# Mutational analysis of an antibody Fv designed against a GIY-YIG nuclease family protein

The target is a GIY-YIG nuclease family protein from *Bradyrhizobium barranii*.

Target sequence: MSADWSRRFLPPVREHRQLYVIQDPGSGFLKIGKAFDPEGRLSQFQTGTPHQLTIVHTHCCEDDAEAPALEPMVHRILAEHRVRGEWFNVTLDQAKAAIAQARAQLFR

Starting Fv, numbered sequentially along each chain: VH: QVQLVQSGAEVKKPGSSVKVSCKVSGGTFSSRRINWVRQAPGQGLEWMGRITPRSGRTNYAQKFQGRVTITADESTSTAYMELSSLRSEDTAVYYCARTNYSLGLEIWGQGTMVTVSS VL: DIQMTQSPSSLSASVGDRVTITCQASQDILLGFNWYQHKPGKAPNLLISDASTLETGVPSRFSGSGSGTHFTFTISSLQPEDIATYYCQHDNFGSSATFGQGTKLEIK

Here is the predicted structure of the unmutated complex.
């Protein structure tokens, strides 16, 4: 888990969704989603595959509205690389770039 | 349950300032945005601005830019809206409201009547 | 700031009628399009978020649809308690928000 939950004034319980990137090592595909607890969400997905899934990136959001707003924008930016559902055939750098692009548009 | 409780009614003279408070209870203060909306008598709803408490980011409606200041105090879970250079047309009920994850204003304060008269 | 124009500005209808209110945005609405009911002496009440999502506790006769610059709010069968002023609203996540001018709904 690389997400920074240490922001000053945050309560000890997770209070808003973060945007996460999960890698399936079998295919190399990346899943881009949102959760209050990305590690807990990963554990739910893990029961459906023998491959050890990993969270390869977490984008730390400003509030609970950010992840729900970013996720569909990122999915649209990466749409030509979509494999199935929320899984994309992209590198981690491409996923991070899409997140940065979406965020720049959202906060413009 | 989350509640937004606003400070009481104010009577102000033209040219002065008013500062309305909005205390958030029953939930976290910094996870959601606090917006300020007013309604003058016989008029529609008018968005004034908002603050994102976690970052301190503010956004103001163009009409109020330069006259409105929105702040947040995390230690007391309270947001504030200050409107300066008051005029009679600023007479209105002022509401604070908290967004849900879809940016809808889900939870509203009870409203604060501000009357500007000479 | 994006301008929101509601049509009509006022409306009279009979109990049981289908009521339709429209809202035209001056620019594409990316996200944060909402409908509110406002009755005298009360705070506004969020009915529909994200253009079409009915808020908890809101009767199923209310609905919303639309995207881009054109949005529609419908009451399928008008009830006496639906007398109110209705507002559309957008929130451009990173900048400003705006309400439409309102539609006053009366019962014949």
């Amino acid at each position: 888990m690389s997400a920074d939950w240490s922001r000053r004034f945050l309560p000890p319980v997770r209070e808003h969704r973060q945007l996460y990137v999960i890698q399936d090592p079998g295919s190399g595909f990346l899943k881009i989603g949102k959760a209050f607890d990305p590690e807990g969400r990963l554990s739910q997905f893990q029961t459906g595959t023998p491959h050890q899934l990993t969270i390869v990136h977490t984008h730390c959001c400003e509030d609970d509205a950010e992840a729900p707003a970013l996720e569909p924008m990122v999915h649209r930016i990466l749409a030509e690389h979509r494999v199935r559902g929320e899984w994309f055939n992209v590198t981690l750098d491409q996923a991070k770039a899409a997140i940065a692009q979406a965020r720049a548009q959202l906060f413009r | 349950q989350v509640q937004l409780v606003q400070s009481g009614a104010e009577v102000k003279k033209p040219g002065s300032s008013v500062k309305v408070s909005c205390k958030v209870s029953g939930g976290t203060f910094s996870s959601r945005r606090i917006n300020w909306v007013r309604q003058a008598p016989g008029q529609g709803l008018e968005w004034m601005g908002r603050i994102t408490p976690r970052s301190g980011r503010t956004n103001y409606a163009q009409k109020f830019q330069g006259r409105v200041t929105i702040t947040a105090d995390e230690s007391t879970s309270t947001a504030y809206m200050e409107l300066s250079s008051l005029r009679s047309e600023d007479t209105a009920v002022y509401y604070c409201a908290r967004t849900n994850y879809s940016l809808g204003l889900e939870i509203w304060g009870q409203g604060t009547m501000v009357t500007v008269s000479s | 700031d994006i301008q929101m124009t509601q049509s009509p500005s006022s409306l009279s209808a009979s109990v049981g009628d289908r009521v339709t209110i429209t809202c035209q945005a001056s620019q594409d609405i990316l996200l944060g399009f909402n409908w509110y009911q406002h009755k005298p002496g009360k705070a506004p009440n969020l009915l529909i978020s994200d253009a079409s999502t009915l808020e908890t506790g809101v009767p199923s006769r209310f609905s919303g649809s639309g995207s881009g610059t054109h949005f529609t709010f419908t009451i399928s069968s008008l009830q006496p308690e639906d007398i109110a002023t209705y507002y559309c609203q957008h929130d451009n996540f990173g900048s400003s928000a705006t309400f439409g001018q309102g539609t006053k709904l009366e019962i014949k």

However plausible they seem, the structures and binding effects described here are computed predictions, not measurements.

## 1. Heavy p.Arg32His

Heavy Arg32, in CDR-H1, forms a salt bridge with target Asp64. With histidine here, the mutant is predicted to bind better and becomes the parent sequence. His32 only grazes Asp64, but heavy Ser31 gains packing against target His16, and heavy Arg33 against target Asp63. The shorter side chain may let its neighbours settle closer.

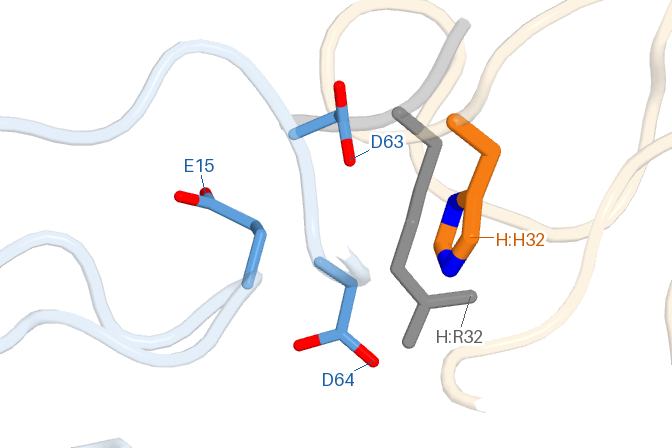
Heavy p.Arg32His near target Glu15, Asp63 and Asp64, with the old side chain gray, the new one orange and target residues blue. These views use one predicted model apiece and draw its polar contacts as dashes; some don't hold up in repeat predictions, and the text doesn't count them.

## 2. Light p.Gly94Ser

Light Gly94, in CDR-L3, shares a backbone hydrogen bond with target Leu106. Serine leaves predicted binding about the same and is not kept. It hydrogen-bonds to the backbone of target Leu106 and Arg108 and rests against Phe107, apparently without net benefit.

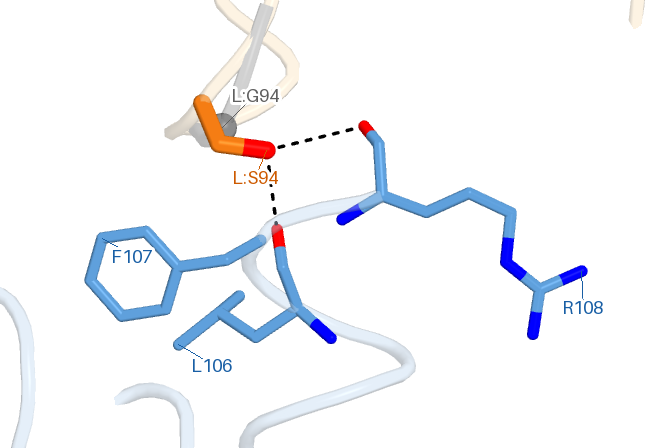
Light p.Gly94Ser beside target Leu106, Phe107 and Arg108.

## 3. Heavy p.Tyr101Trp and light p.Phe93Leu

Heavy Tyr101 (CDR-H3) lies against target Arg17, Asp64 and Pro68, while light Phe93 (CDR-L3) covers target Ala65, Glu66, Ala69, Leu106 and Phe107. The double mutant is predicted to bind worse. Tryptophan loses Arg17 and leucine loses Ala69, so poorer packing at either site could be responsible.

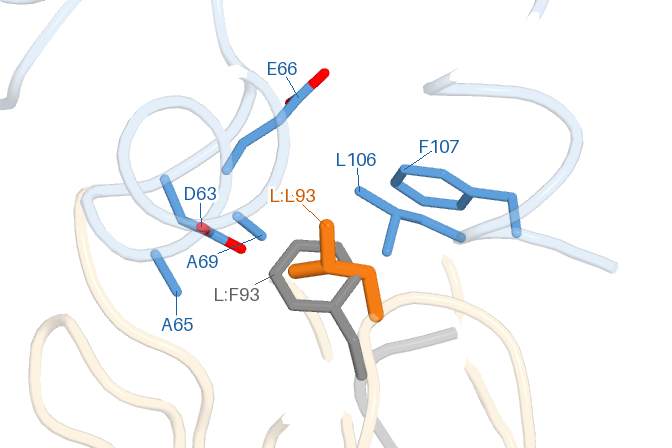
Light p.Phe93Leu among target Ala65, Glu66, Ala69, Leu106 and Phe107.

## 4. Heavy p.Thr52Arg and light p.Phe93His

Heavy Thr52 (CDR-H2) touches target Glu62 and Asp63, and light Phe93 covers the largely nonpolar helical patch. Worse binding is predicted for this pair. Arginine forms a salt bridge with Asp63, but histidine keeps only target Ala65, the Fv shifts, and heavy Ser55 leaves Glu62. These losses probably outweigh the new charge pair.

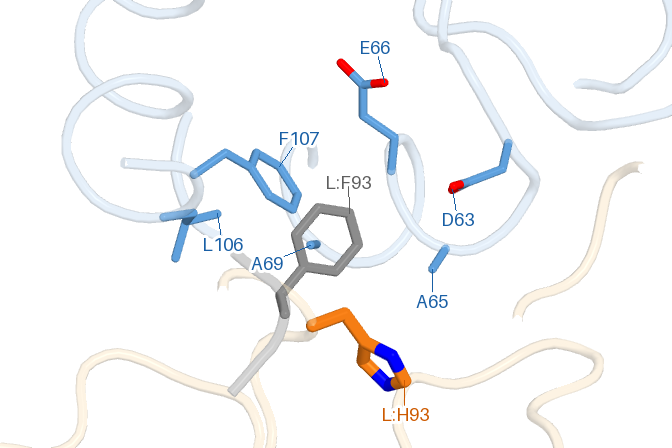
Light p.Phe93His with target Ala65, Glu66, Ala69, Leu106 and Phe107.

## 5. Heavy p.His32Arg and light p.Asn92Tyr

Heavy His32 skims target Asp64, whereas light Asn92 (CDR-L3) has no consistent partner. The mutant is predicted to bind worse than the parent sequence. Tyrosine reaches target Arg108, but the restored arginine makes no salt bridge, and heavy Ser31 loses its hydrogen bond to target His16. Undoing the earlier gain may be explanation enough, although the mutations are not separated.

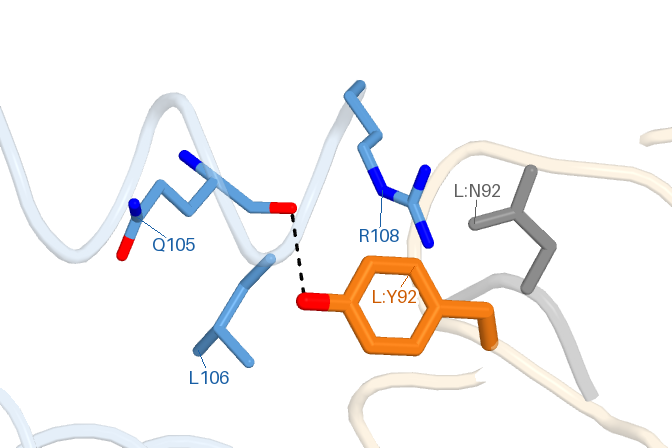
Light p.Asn92Tyr near target Gln105, Leu106 and Arg108, with the old binder superimposed on the new pose.

## 6. Heavy p.Thr28Ser and heavy p.Ser102Arg

Heavy Thr28 (CDR-H1) rests on target Glu15, and heavy Ser102 (CDR-H3) makes no lasting target contact. This mutant is predicted to bind better, and both mutations enter the parent sequence. Ser28 hardly reaches Glu15 and Arg102 finds no stable partner, so contacts do not explain the gain. Longer-range attraction to this acidic surface is one possibility.

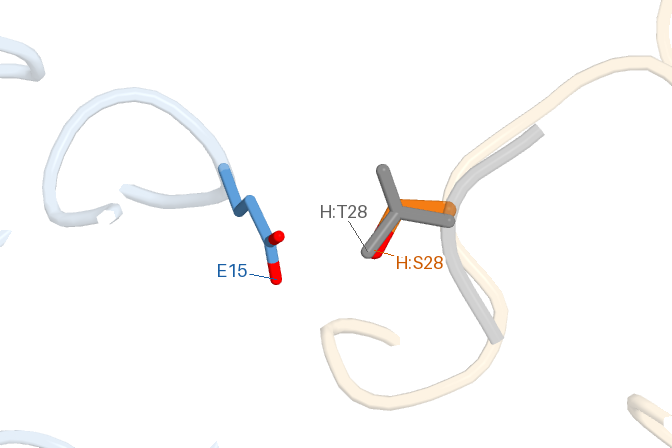
Heavy p.Thr28Ser beside target Glu15.

## 7. Heavy p.His32Lys

In the new parent sequence, heavy His32 sits against target Asp64. Lysine makes predicted binding worse. It adds a salt bridge with Asp64, but heavy Ser31 loses its packing with target Glu15 and its hydrogen bond to target His16. Like arginine, this long cationic residue seems to unsettle its neighbour.

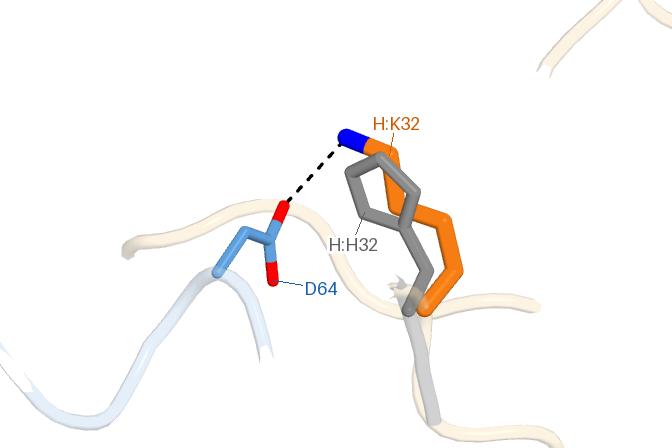
Heavy p.His32Lys beside target Asp64.

## 8. Heavy p.Ser31Thr and heavy p.Thr52Glu

Heavy Ser31 (CDR-H1) hydrogen-bonds to target His16 and the backbone of Glu15 and Asp64; heavy Thr52 touches target Glu62. The prediction is for far worse binding. Thr31 retains only the Asp64 hydrogen bond, and Glu52 brings negative charge close to target Glu62 and Asp63. Both lost bonds and repulsion plausibly contribute.

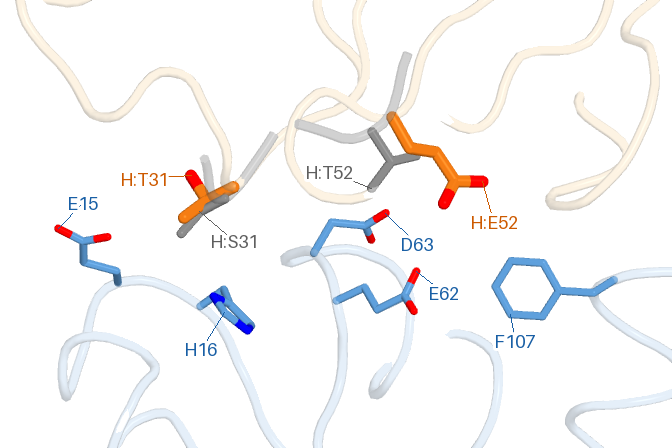
Heavy p.Ser31Thr and p.Thr52Glu with target Glu15, His16, Glu62 and Asp63.

## 9. Heavy p.Ser28Thr

Heavy Ser28, in marginal contact with target Glu15, reverts to threonine. Predicted binding is essentially unchanged, and the parent sequence keeps serine. Threonine restores packing against Glu15 to little effect, suggesting that heavy Arg102 supplies most of the gain in mutant 6.

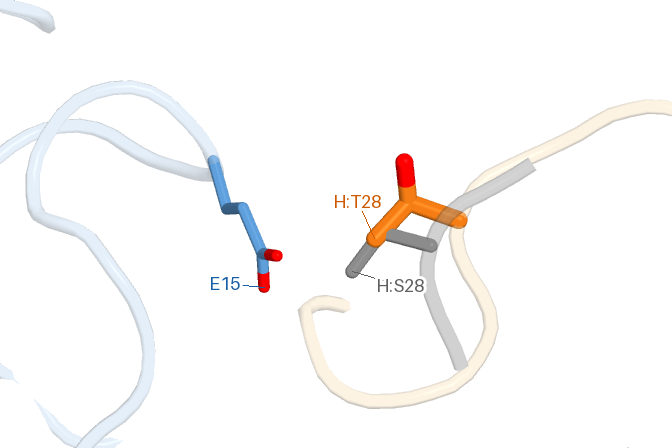
Heavy p.Ser28Thr beside target Glu15.

## 10. Heavy p.Ser31Asp and heavy p.Arg57Leu

Heavy Ser31 engages target Glu15, His16 and Asp64. Heavy Arg57 (CDR-H2) forms a salt bridge with target Glu62 and lies against Phe107, near the target's like-charged Arg103. With both replaced, the Fv is predicted to bind far worse. Aspartate sits close to acidic Glu15, while leucine forfeits the salt bridge and scarcely meets Phe107. Each probably weakens charge complementarity.

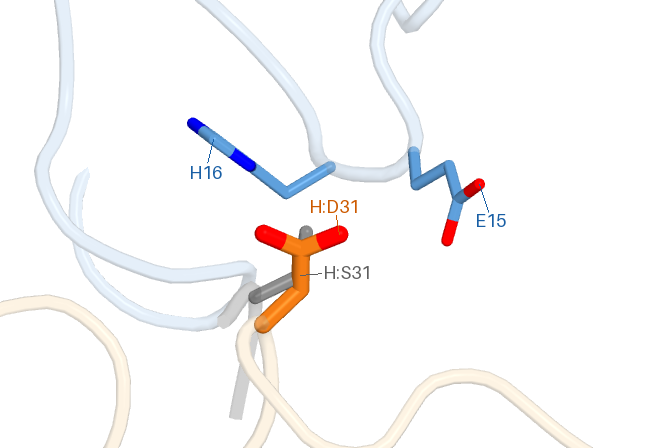
Heavy p.Ser31Asp near target Glu15 and His16.

## 11. Heavy p.Arg33Tyr

Heavy Arg33 (CDR-H1) leans on target Asp63, its salt-bridge partner in the starting design. The tyrosine mutant is predicted to bind far worse. No reliable bound arrangement emerges, so its contacts are unknown, but a flexible positive group near Asp63 may be important.

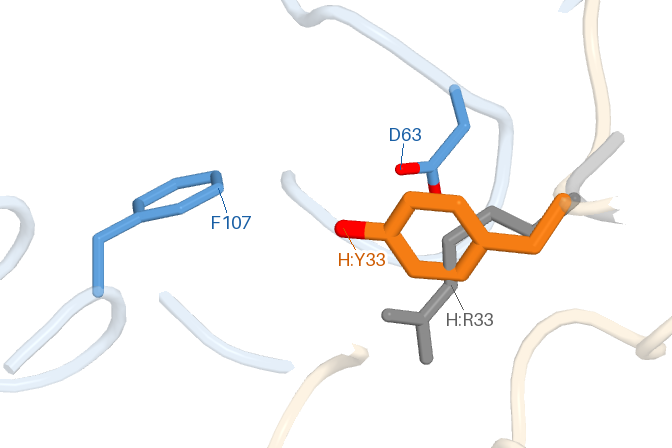
Heavy p.Arg33Tyr, superimposed on the earlier design's pose, near target Asp63 and Phe107.

## 12. Heavy p.Ser55Asn and light p.Gly94Arg

Heavy Ser55 (CDR-H2) packs against and hydrogen-bonds to target Glu62, and light Gly94 bonds to the backbone of target Leu106. Together, the mutations give far worse predicted binding. Asparagine keeps the hydrogen bond but loses the packing; arginine trades the Leu106 bond for contacts along target Leu106, Phe107 and Arg108. Either larger residue might fit poorly.

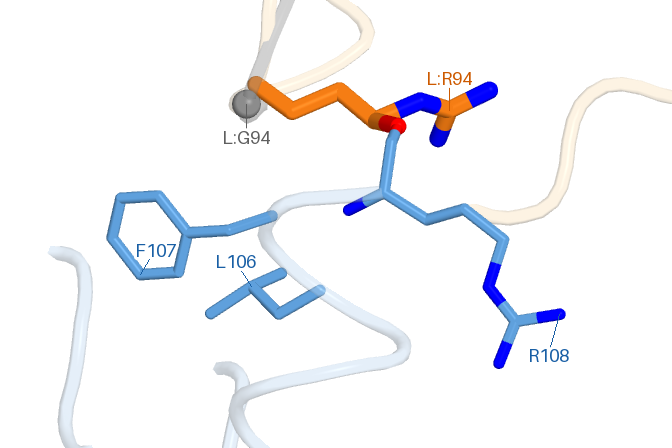
Light p.Gly94Arg alongside target Leu106, Phe107 and Arg108.

## 13. Heavy p.Tyr101Val and light p.Phe93Trp

Heavy Tyr101 spans target Arg17, Asp64 and Pro68, and light Phe93 contacts target Ala65, Glu66, Leu106 and Phe107. This combination is predicted to bind worse. Tryptophan extends to target Glu62 and hydrogen-bonds to Asp63, whereas valine retains only Asp64. Losing the tyrosine ring may be the cost, though tryptophan's extra contacts need not be favourable.

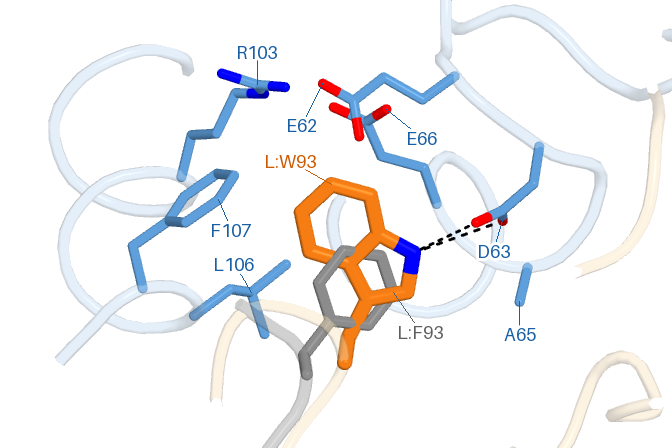
Light p.Phe93Trp among target Glu62, Asp63, Ala65, Glu66, Leu106 and Phe107, with the old binder superimposed on the new pose.

## 14. Heavy p.Ser55His

Heavy Ser55, hydrogen-bonded to target Glu62, now changes alone. Far worse binding is predicted. Histidine touches Glu62 without bonding to it, and heavy Arg54 loses its own contact there. Taken with the asparagine mutant, this suggests a site suited to a small hydroxyl side chain.

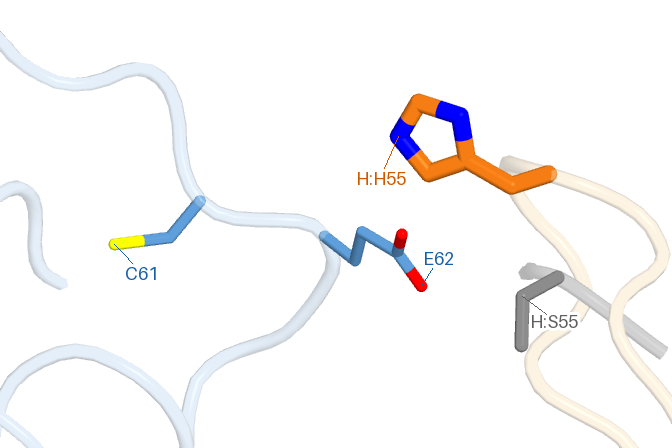
Heavy p.Ser55His near target Cys61 and Glu62.

## 15. Light p.Phe93Arg

Light Phe93 lies across target Ala65, Glu66, Leu106 and Phe107. With arginine instead, the Fv is predicted to bind far worse. The complex cannot be modelled with confidence, but a charged side chain is presumably a poor substitute for a ring on this mostly nonpolar patch.

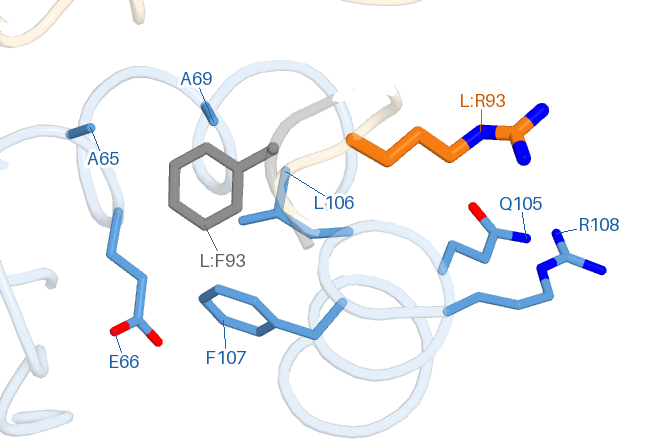
Light p.Phe93Arg with target Ala65, Glu66, Ala69, Leu106 and Phe107.

## 16. Heavy p.Arg57Lys and light p.Gly94Tyr

Heavy Arg57 pairs with target Glu62 and touches Phe107, while light Gly94 bonds to target Leu106. The resulting mutant is predicted to bind far worse. Tyrosine lies against Leu106 and Phe107 without the backbone bond. Lysine misses the salt bridge, and heavy Thr52 and Ser55 lose their packing with Glu62, so positive charge alone may not suffice.

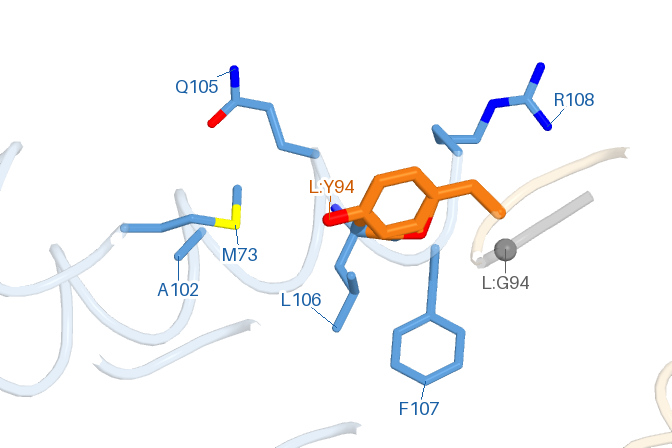
Light p.Gly94Tyr near target Met73, Leu106 and Phe107.

## 17. Light p.Asp91Asn

Light Asp91 (CDR-L3) has no persistent contact with the target. Neutralising it makes little difference to predicted binding, and the parent sequence stands. Asparagine also lacks a partner. Light Phe93 regains target Ala69 while light Gly94 loses its backbone bond, changes that may offset each other.

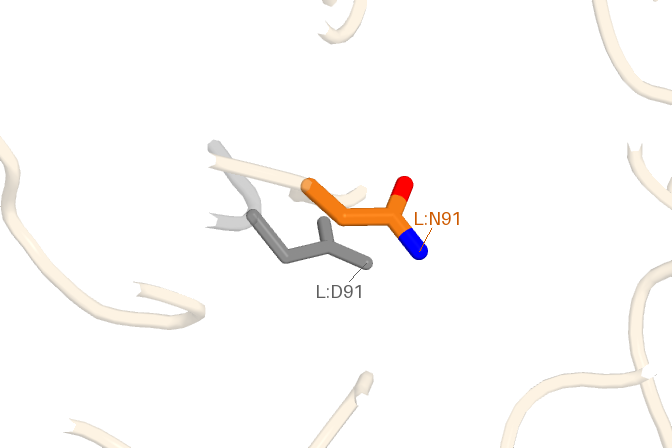
Light p.Asp91Asn, with no target residue near enough to draw.

## 18. Light p.Gly94Tyr

Light Gly94, the backbone partner of target Leu106, becomes tyrosine on its own. The mutant is predicted to bind about as well as the parent sequence and is not adopted. Tyrosine keeps that bond and adds hydrogen bonds to target Asp63 and Glu66, while light Phe93 loses target Phe107. This tolerance implicates heavy p.Arg57Lys in mutant 16, although the tyrosine sits differently there.

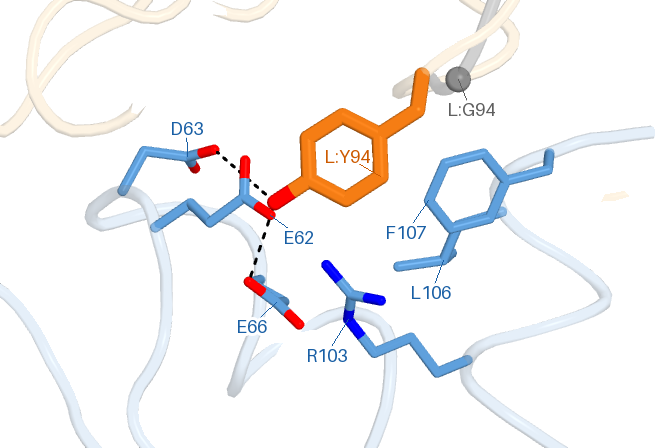
Light p.Gly94Tyr among target Glu62, Asp63, Glu66, Leu106 and Phe107.

## The final design and the target's preferences

The best design is mutant 6, carrying heavy p.Thr28Ser, p.Arg32His and p.Ser102Arg. It is predicted to bind far better than the starting Fv, with moderate confidence in the modelled interface.

Final sequence: VH: QVQLVQSGAEVKKPGSSVKVSCKVSGGSFSSHRINWVRQAPGQGLEWMGRITPRSGRTNYAQKFQGRVTITADESTSTAYMELSSLRSEDTAVYYCARTNYRLGLEIWGQGTMVTVSS VL: DIQMTQSPSSLSASVGDRVTITCQASQDILLGFNWYQHKPGKAPNLLISDASTLETGVPSRFSGSGSGTHFTFTISSLQPEDIATYYCQHDNFGSSATFGQGTKLEIK

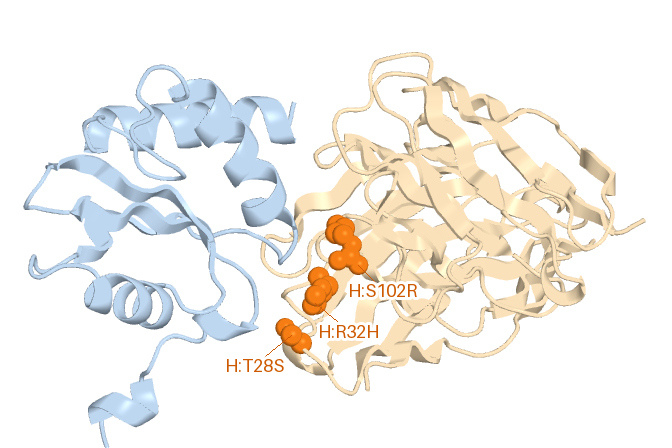
The whole final complex, with the target pale blue, the binder pale orange and side chains that differ from the start as orange spheres.

The predictions favour a binder that meets the target's acidic loop, Glu62 to Asp64, with well-placed arginines and compact polar residues. On the heavy chain, this means Arg33 beside target Asp63, and Arg57, Ser55 and Thr52 around target Glu62. Heavy Ser31 supplies hydrogen bonds to target Glu15, His16 and Asp64, and histidine is preferred at heavy position 32, even though arginine and lysine can form salt bridges there. Heavy Arg102 appears to help without steady contact.

The models also favour phenylalanine at light position 93, against target Ala65, Leu106 and Phe107, and tyrosine at heavy position 101, across target Arg17, Asp64 and Pro68. The evidence for heavy positions 31, 52 and 101 comes only from double mutants. Heavy position 28 and light positions 91 and 94 tolerate the single mutations tried, without gain.

The predictions argue against acidic residues facing the target's carboxylates, larger side chains at heavy position 55, replacement of heavy Arg33 or Arg57, and a positive charge in place of light Phe93.